The starting design is a 65-residue helical minibinder set against a DNA-binding helix-turn-helix protein from Enterobacterales. Every structure and binding effect here is computed, not measured.

Target: MWISHLLTLCKIIIKEGIMIPKRLKYARISNGYTQEQLAELVGIQGANSSSRLSSYEVGRTEPPFSLVVKIANLLDYPEYYFYTIDDDLASDLLEMHRNRTNPTKNKFYSSVIEEKKLSKKVDEAKRLAIEIIDCLNK

Starting binder: SKKSEKRRKRLIKFSKILLKIKVLLFDGNPKSRKKALKMARELLKEVDEFPELRKITIDIIKHYG

Structure prediction before any mutation:
């Protein structure tokens, strides 16, 4: 139940919301990457790849969700962090994500392990579906 | 449409409230649990329009109440 609730809420927020530029900037800087380095690692191609990432960080353009997923996976951030405007909630969500596998800090440890196995399969299927949706929206 | 946009904003608002509730429950201390349950009971009064969110809210109240 715990993970299925999170998947439902995250789907709604990501689909219906917009990416919050300062979350992307904070996550990049916190992990020690320049814009150029991050762009290279997540596969933003072209001579102006750092300029495109800069545009996302200042809110000039909206990144495709598939790119946000790649960044989230690379940085080990939850995807919904990037769609959360409330600073305190975003910080709390990040902390919860970081402690998701720690049995001392996660009272749902046994339930989380079983849901984590299912969640990995669902994440792969969802990633493929989102790439199709992004392609169809061009 | 303006009707569809108002519904979308409410959907996002309530989803974020439920995320806050789940963060409070994850903390696990009695004060946070009490606050989470209070928030869930208030939210239950407003989520009839959204069956998925209503189900999550009820599940929380049943499990932690």
């Amino acid at each position: 139940m715990w993970i299925s609730h999170l998947l439902t809420l995250c789907k709604i927020i990501i689909k219906e919301g917009i990416m919050i530029p300062k979350r992307l900037k904070y996550a990049r800087i916190s992990n020690g990457y320049t814009q150029e380095q991050l762009a290279e690692l997540v596969g933003i191609q072209g001579a102006n790849s750092s300029s495109r990432l800069s545009s996302y960080e200042v809110g000039r353009t909206e990144p495709p969700f598939s790119l946000v997923v790649k960044i989230a996976n690379l940085l080990d951030y939850p995807e919904y962090y990037f769609y959360t405007i409330d600073d305190d909630l975003a910080s709390d969500l990040l902390e919860m994500h970081r402690n998701r596998t720690n049995p001392t800090k996660n009272k749902f440890y046994s339930s989380v392990i079983e849901e984590k196995k299912l969640s990995k399969k669902v994440d792969e299927a969802k990633r493929l579906a989102i790439e199709i949706i992004d392609c169809l929206n061009k | 449409s303006k009707k569809s946009e108002k519904r979308r904003k409410r959907l996002i608002k309530f989803s974020k409230i439920l995320l806050k509730i789940k963060v409070l429950l994850f903390d696990g201390n009695p004060k946070s649990r009490k606050k989470a349950l209070k928030m869930a009971r208030e939210l239950l009064k407003e989520v009839d329009e959204f069956p998925e969110l209503r189900k999550i809210t009820i599940d929380i109240i049943k499990h932690y109440g």

The binder's first helix runs along the target's N-terminal helix. Binder R8 and I12 meet target E16, binder L19 sits among target L9, I13 and L93, and binder F26 lies against target W2, M96, N99 and N106. From the third helix, binder I56 covers target H5, T8 and L9, while binder D59 hydrogen-bonds to H5.

Each round edits the binder and is compared with the working design, the best so far.

## Round 1: L11W

Which predicted bin does L11W belong in: stronger binder, weaker binder or no change?

Result: Weaker binder, by a wide margin. Binder L11, in the first helix, rests against target I12. With tryptophan there, no reliable complex emerges, perhaps because the large ring cannot fit between the helices.

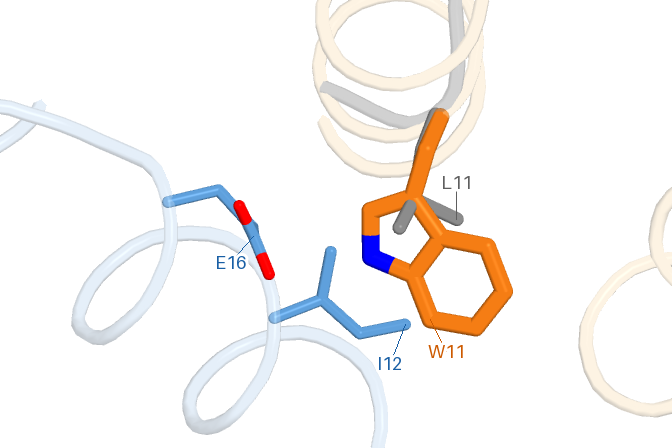
L11W laid onto the earlier pose near target I12 and E16, with the old side chain gray, the new one orange and target residues blue. These views use one predicted model apiece and draw its polar contacts as dashes; some don't hold up in repeat predictions, and the text doesn't count them.

## Round 2: N29S/Y64W

Is N29S/Y64W predicted to help or hurt?

Result: It helps greatly. Binder position 29, in a loop, has no lasting target contact before or after. Near the binder's C-terminus, Y64 touches only target F108, whereas W64 also reaches M1 and W2. The broader ring plausibly covers more of this nonpolar patch, though neither edit is tested alone. Both enter the working design.

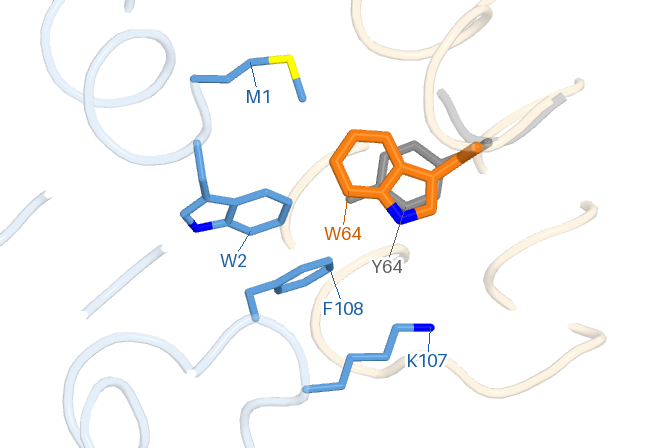
Y64W with target M1, W2, K107 and F108.

## Round 3: L19V/D59S

How does L19V/D59S compare with the working design in predicted affinity?

Result: It falls far short. Binder L19 normally nestles among target L9, I13 and L93, and binder D59 touches target M1 and hydrogen-bonds to H5. The variant cannot be placed with confidence. Both replacements are shorter and may miss their partners, but their effects cannot be separated.

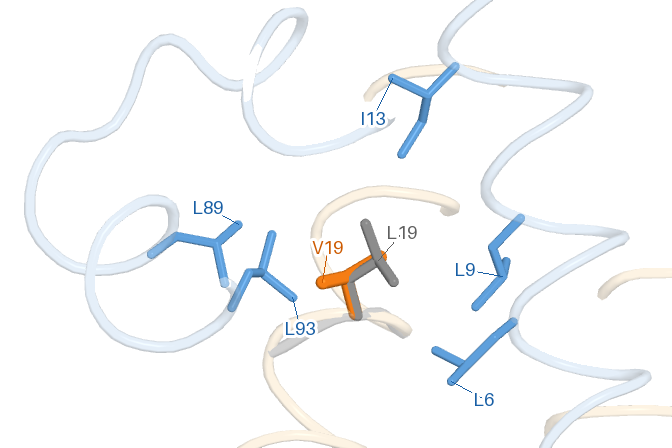
L19V laid onto the earlier pose, with target L6, L9, I13, L89 and L93.

## Round 4: K22L

Does K22L undermine the working design's predicted binding?

Result: Yes, it does. Binder K22, in the first helix, lies along target W2, H5 and L6 and hydrogen-bonds to H5. Leucine keeps contact with H5 and L6 but gives up W2 and the hydrogen bond. Nearby, binder L19 trades target I13 for L89, and binder L25 trades target W2 for F108. In this setting, the new contacts apparently fail to repay the losses.

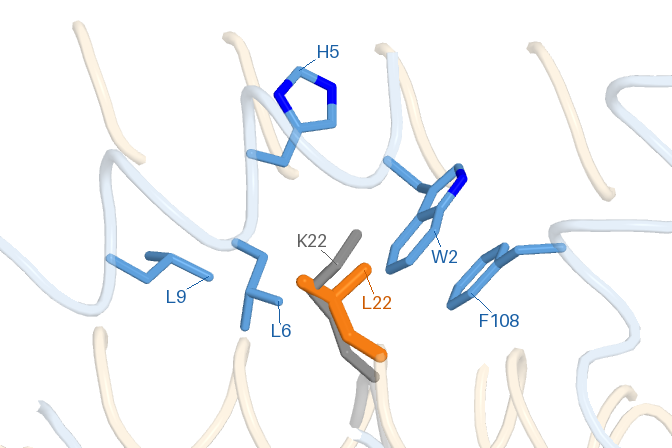
K22L with target W2, H5, L6, L9 and F108.

## Round 5: H63Q

Would H63Q make the modelled binding worse or better?

Result: Neither; it is about the same. Binder H63, late in the third helix, leans on target M1, which glutamine only grazes. That contact seems to contribute little, and the working design keeps H63.

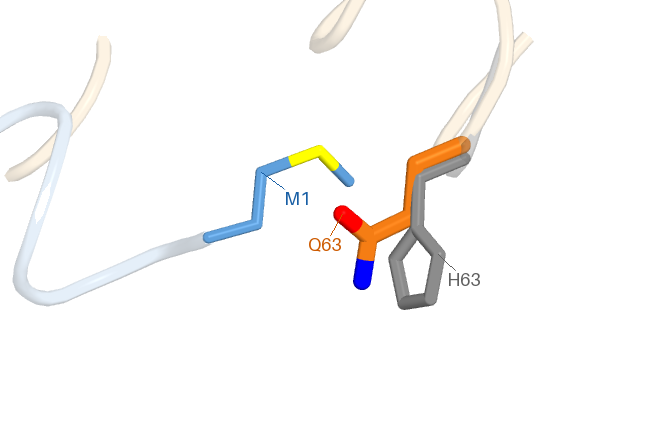
H63Q beside target M1.

## Round 6: I56K

Is I56K expected to give a stronger binder, a weaker binder or no change?

Result: A much weaker binder. Binder I56 covers target H5, T8 and L9, and with lysine no convincing pose is found. Burying a charge without an acidic partner is costly, as is losing a snug hydrophobic side chain, and either could apply here.

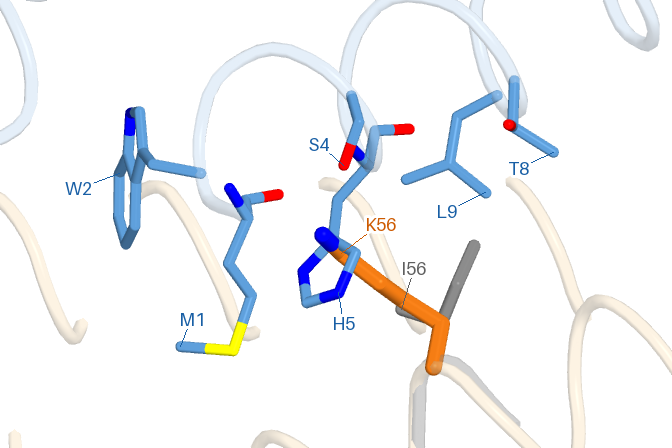
I56K laid onto the earlier pose, with target M1, W2, S4, H5, T8 and L9.

## Round 7: K22R/H63A

Does K22R/H63A help or hurt predicted binding?

Result: It hurts badly. Binder K22 meets target W2, H5 and L6, and binder H63 meets target M1, but the variant's placement is uncertain. Round 5 suggests position 63 is tolerant, which casts suspicion on arginine's bulky charged tip. Alanine remains untested alone, however.

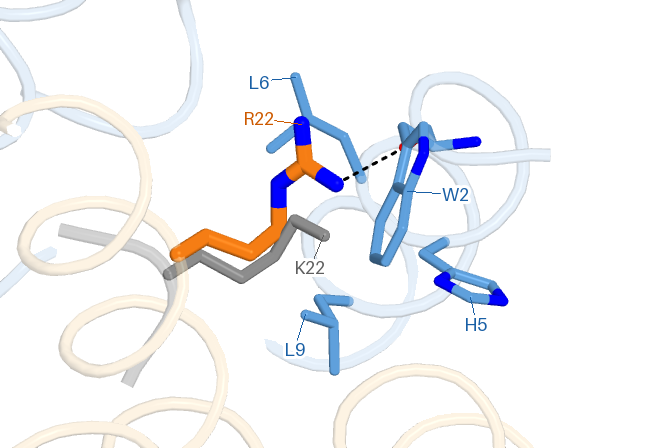
K22R with target W2, H5, L6 and L9.

## Round 8: V23L

How does the computed affinity of V23L measure up to the working design's?

Result: It is far lower. Binder V23, in the first helix, fits against target D92, L93 and M96. Leucine yields no dependable complex. Since both residues are hydrophobic, the likely problem is shape: one extra carbon may overfill the space.

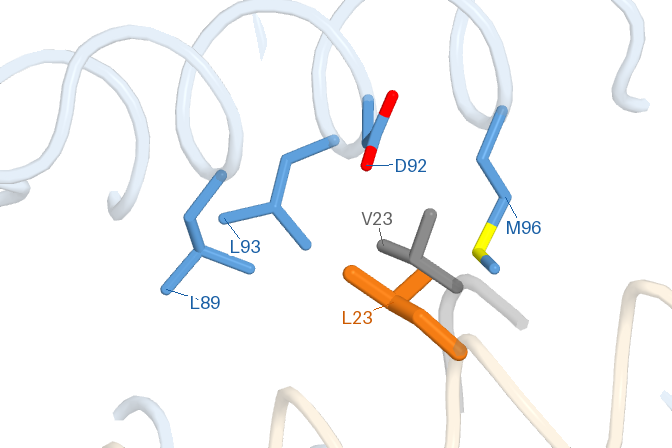
V23L with target L89, D92, L93 and M96.

## Round 9: K20N

Is K20N predicted to undermine what the working design does well?

Result: Yes, it weakens it. Binder position 20, in the first helix, only brushes target L89 with either side chain. Binder K16 and L19 gain contact with L89, while binder V23 loses target L93. These shifts do not clearly explain the drop. Asparagine's poor helix propensity may contribute, as may losing a positive charge near target D92.

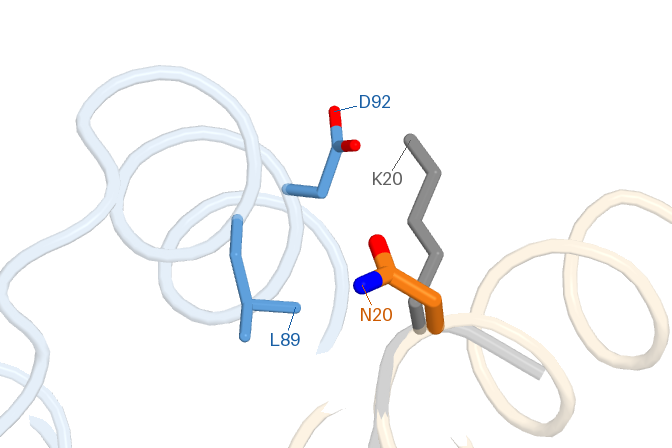
K20N with target L89 and D92.

## Round 10: F26Y

Would F26Y leave the binder worse or better at binding, as modelled?

Result: Far worse. Binder F26, late in the first helix, is surrounded by target W2, M96, N99, N106 and F108. Tyrosine adds just a hydroxyl, yet no trustworthy pose remains. The pocket may lack room or a hydrogen-bond partner for that group.

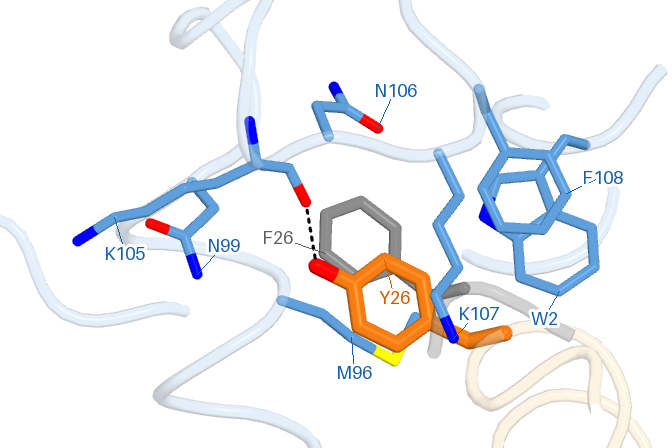
F26Y with target W2, M96, N99, K105, N106, K107 and F108.

## Round 11: K16P/I56A

Where does the prediction put K16P/I56A: stronger binder, weaker binder or no change?

Result: Weaker binder, and greatly so. Binder K16 touches target I13, and binder I56 covers target H5, T8 and L9. The variant has no well-defined place on the target. Proline could kink the first helix and alanine could leave a cavity; either might be enough.

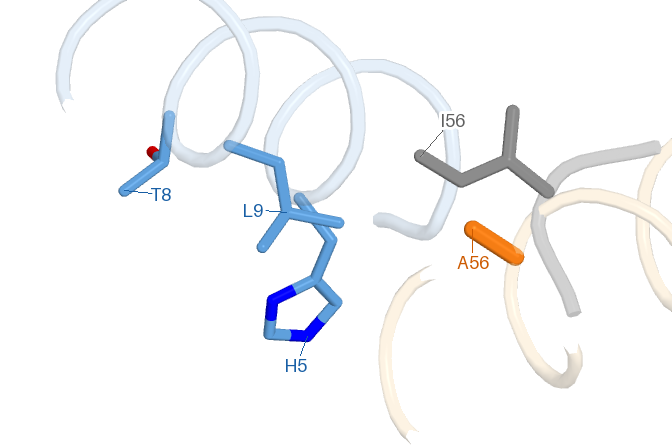
I56A with target H5, T8 and L9.

## Round 12: K22M/F26Y

Should we expect K22M/F26Y to help or hurt?

Result: It hurts predicted binding severely. Binder M22 keeps lysine's contacts with target W2, H5 and L6, minus the hydrogen bond. Binder Y26 retains target M96, N106 and F108 but loses W2 and N99. F26Y alone causes a large drop in round 10, so it could account for this one, leaving methionine's effect unclear.

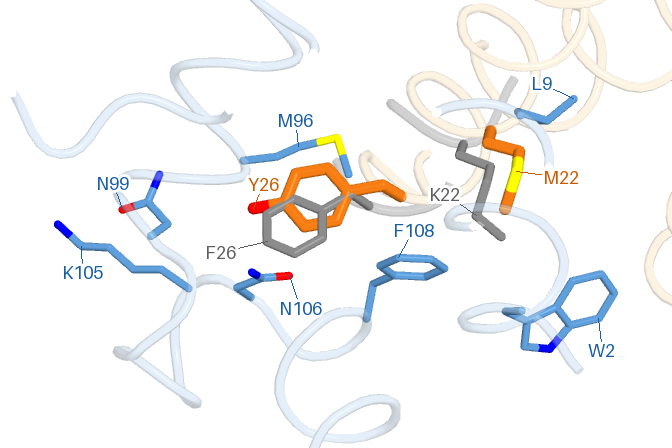
F26Y and K22M with target W2, L9, M96, N99, K105, N106 and F108.

## Round 13: R8N

How does R8N compare with the working design in modelled affinity?

Result: It falls short. Binder R8, early in the first helix, lies along target E16 and hydrogen-bonds to its backbone. Asparagine still hydrogen-bonds to that residue but loses the packing. Arginine's length and positive charge probably suit the glutamate better.

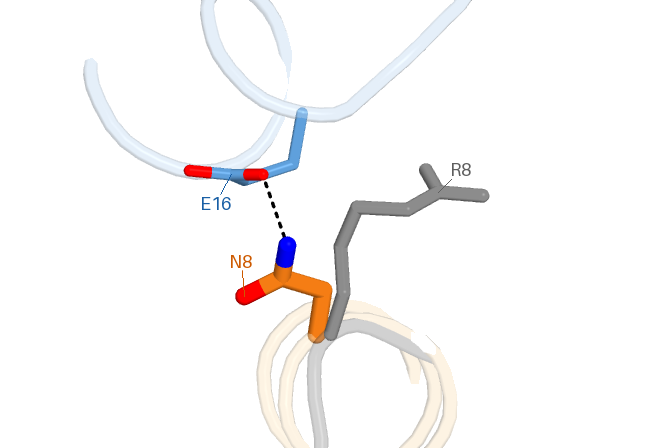
R8N beside target E16.

## Round 14: K16E

Does K16E undermine the working design's expected hold on the target?

Result: No, it builds on it substantially. Binder K16 touches only target I13. Glutamate instead settles against target T84, I85 and L89 and hydrogen-bonds to the backbone of I85 and D86. Its carboxylate can accept bonds from this loop's amide groups, which lysine cannot.

Binder K20 also gains a salt bridge to target D86, and binder L19 reaches target L89. These gains seem to outweigh the lost contacts of binder S15 with target I13 and binder V23 with target L93. K16E joins the working design.

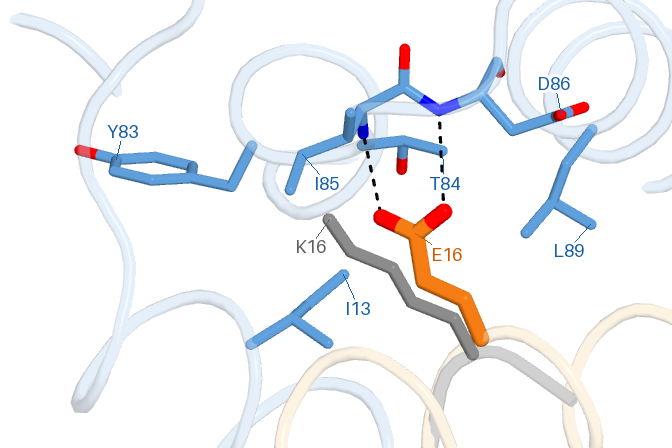
K16E with target I13, Y83, T84, I85, D86 and L89.

## Round 15: R8M/D59T

Would R8M/D59T make predicted binding worse or better?

Result: Much worse. Binder R8 lies against target E16, and binder D59 hydrogen-bonds to target H5. The variant gives no credible docked structure. Each edit removes a charge facing a polar partner, so either or both may be responsible.

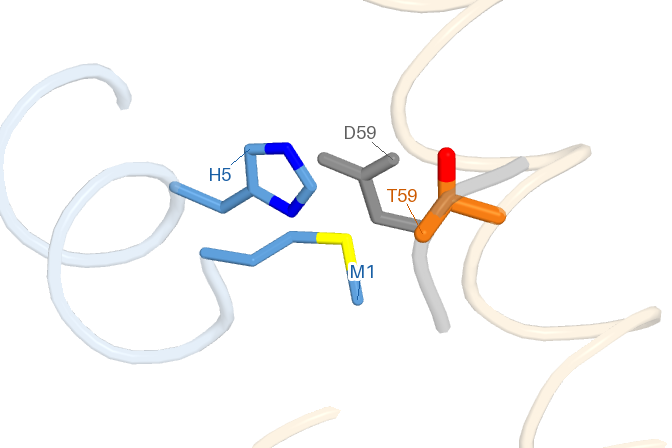
D59T with target M1 and H5.

## Round 16: K22L

With K16E present, is K22L predicted to be a stronger binder, a weaker binder or no change?

Result: Stronger binder. Binder K22 now touches target W2 and H5, hydrogen-bonding to H5. Leucine surrenders that bond but contacts target W2, H5, L6 and L9, and a backbone hydrogen bond forms with W2.

The same edit loses in round 4, and only K16E distinguishes the two backgrounds. Anchoring at the target's loop may seat the helix so that leucine fits this largely nonpolar patch. K22L is carried forward.

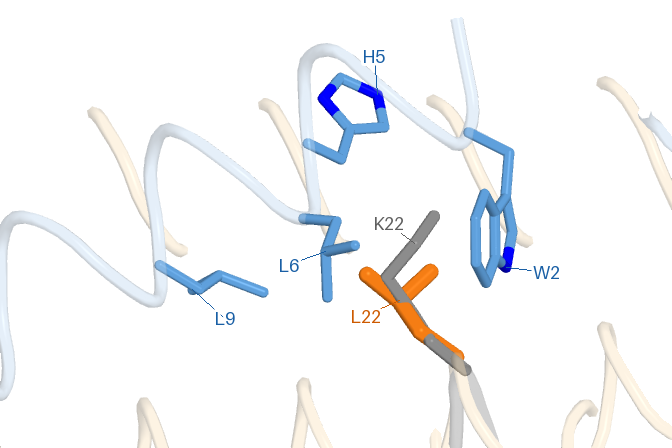
K22L with target W2, H5, L6 and L9.

## Round 17: E16F

Does binder E16F help or hurt in the prediction?

Result: It hurts. Phenylalanine keeps glutamate's contacts with target T84, I85 and L89 and adds I13, but cannot make the hydrogen bonds to the loop's backbone. Binder K20 swaps its salt bridge from target D86 to D92, and binder L19 loses target L89. Despite small gains elsewhere, the loop appears to prefer a hydrogen-bond acceptor to extra nonpolar surface.

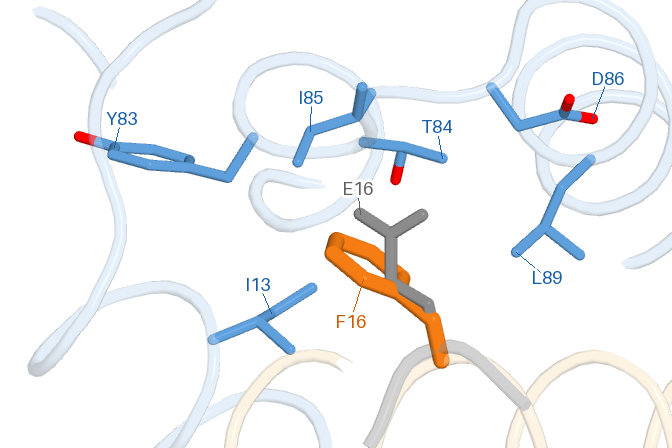
E16F with target I13, Y83, T84, I85, D86 and L89.

## Round 18: L11Y/L19W

How does L11Y/L19W fare against the working design in predicted affinity?

Result: It falls far short. Binder Y11 touches target I12 and E16, as leucine does. Binder W19 keeps target L9, I13 and L89 and adds L6, C10, Y80 and L93. However, binder L22 loses target H5, L9 and the backbone bond to W2. The bulkier rings may wedge the helix out of position, though neither is tested alone.

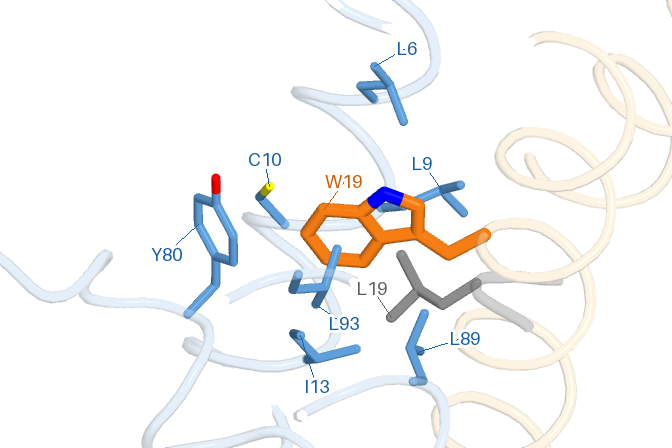
L19W with target L6, L9, C10, I13, Y80, L89 and L93.

## What the target wants

The best design comes from round 16 and carries K16E/K22L/N29S/Y64W. It has a confidently modelled interface and is predicted to bind far better than the start.

Final binder: SKKSEKRRKRLIKFSEILLKILVLLFDGSPKSRKKALKMARELLKEVDEFPELRKITIDIIKHWG

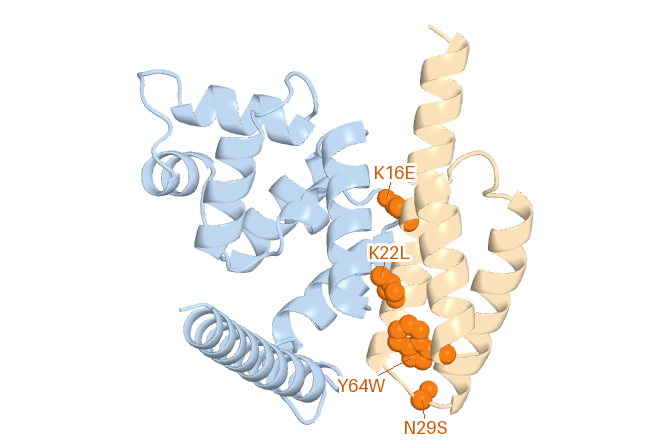
The final complex, with the target pale blue, the binder pale orange and side chains that differ from the start as orange spheres.

The predictions favor closely fitted hydrophobic side chains along the target's N-terminal helix: binder L11 at target I12, L19 at target L9 and I13, and I56 at target H5, T8 and L9. Binder V23 stays compact beside target D92. Around target W2 and F108, they favor phenylalanine at binder position 26 and probably tryptophan at 64. Leucine is preferred at 22, but only once glutamate occupies 16.

The favored polar anchors are binder E16 at the backbone of target I85 and D86, binder K20 at target D86, and binder R8 in a salt bridge with target E16. Binder D59 keeps its bond to target H5, though it is never changed alone. Position 63 tolerates glutamine.

The predictions argue against extra bulk at binder positions 11 and 23, a hydroxyl on the ring at 26, lysine at 56, asparagine at 8 or 20, and phenylalanine in place of the glutamate at 16. Both smaller and larger residues at 19 fare poorly, although only in paired edits. Throughout, fit and well-placed polar partners appear to matter more than simply touching more of the target.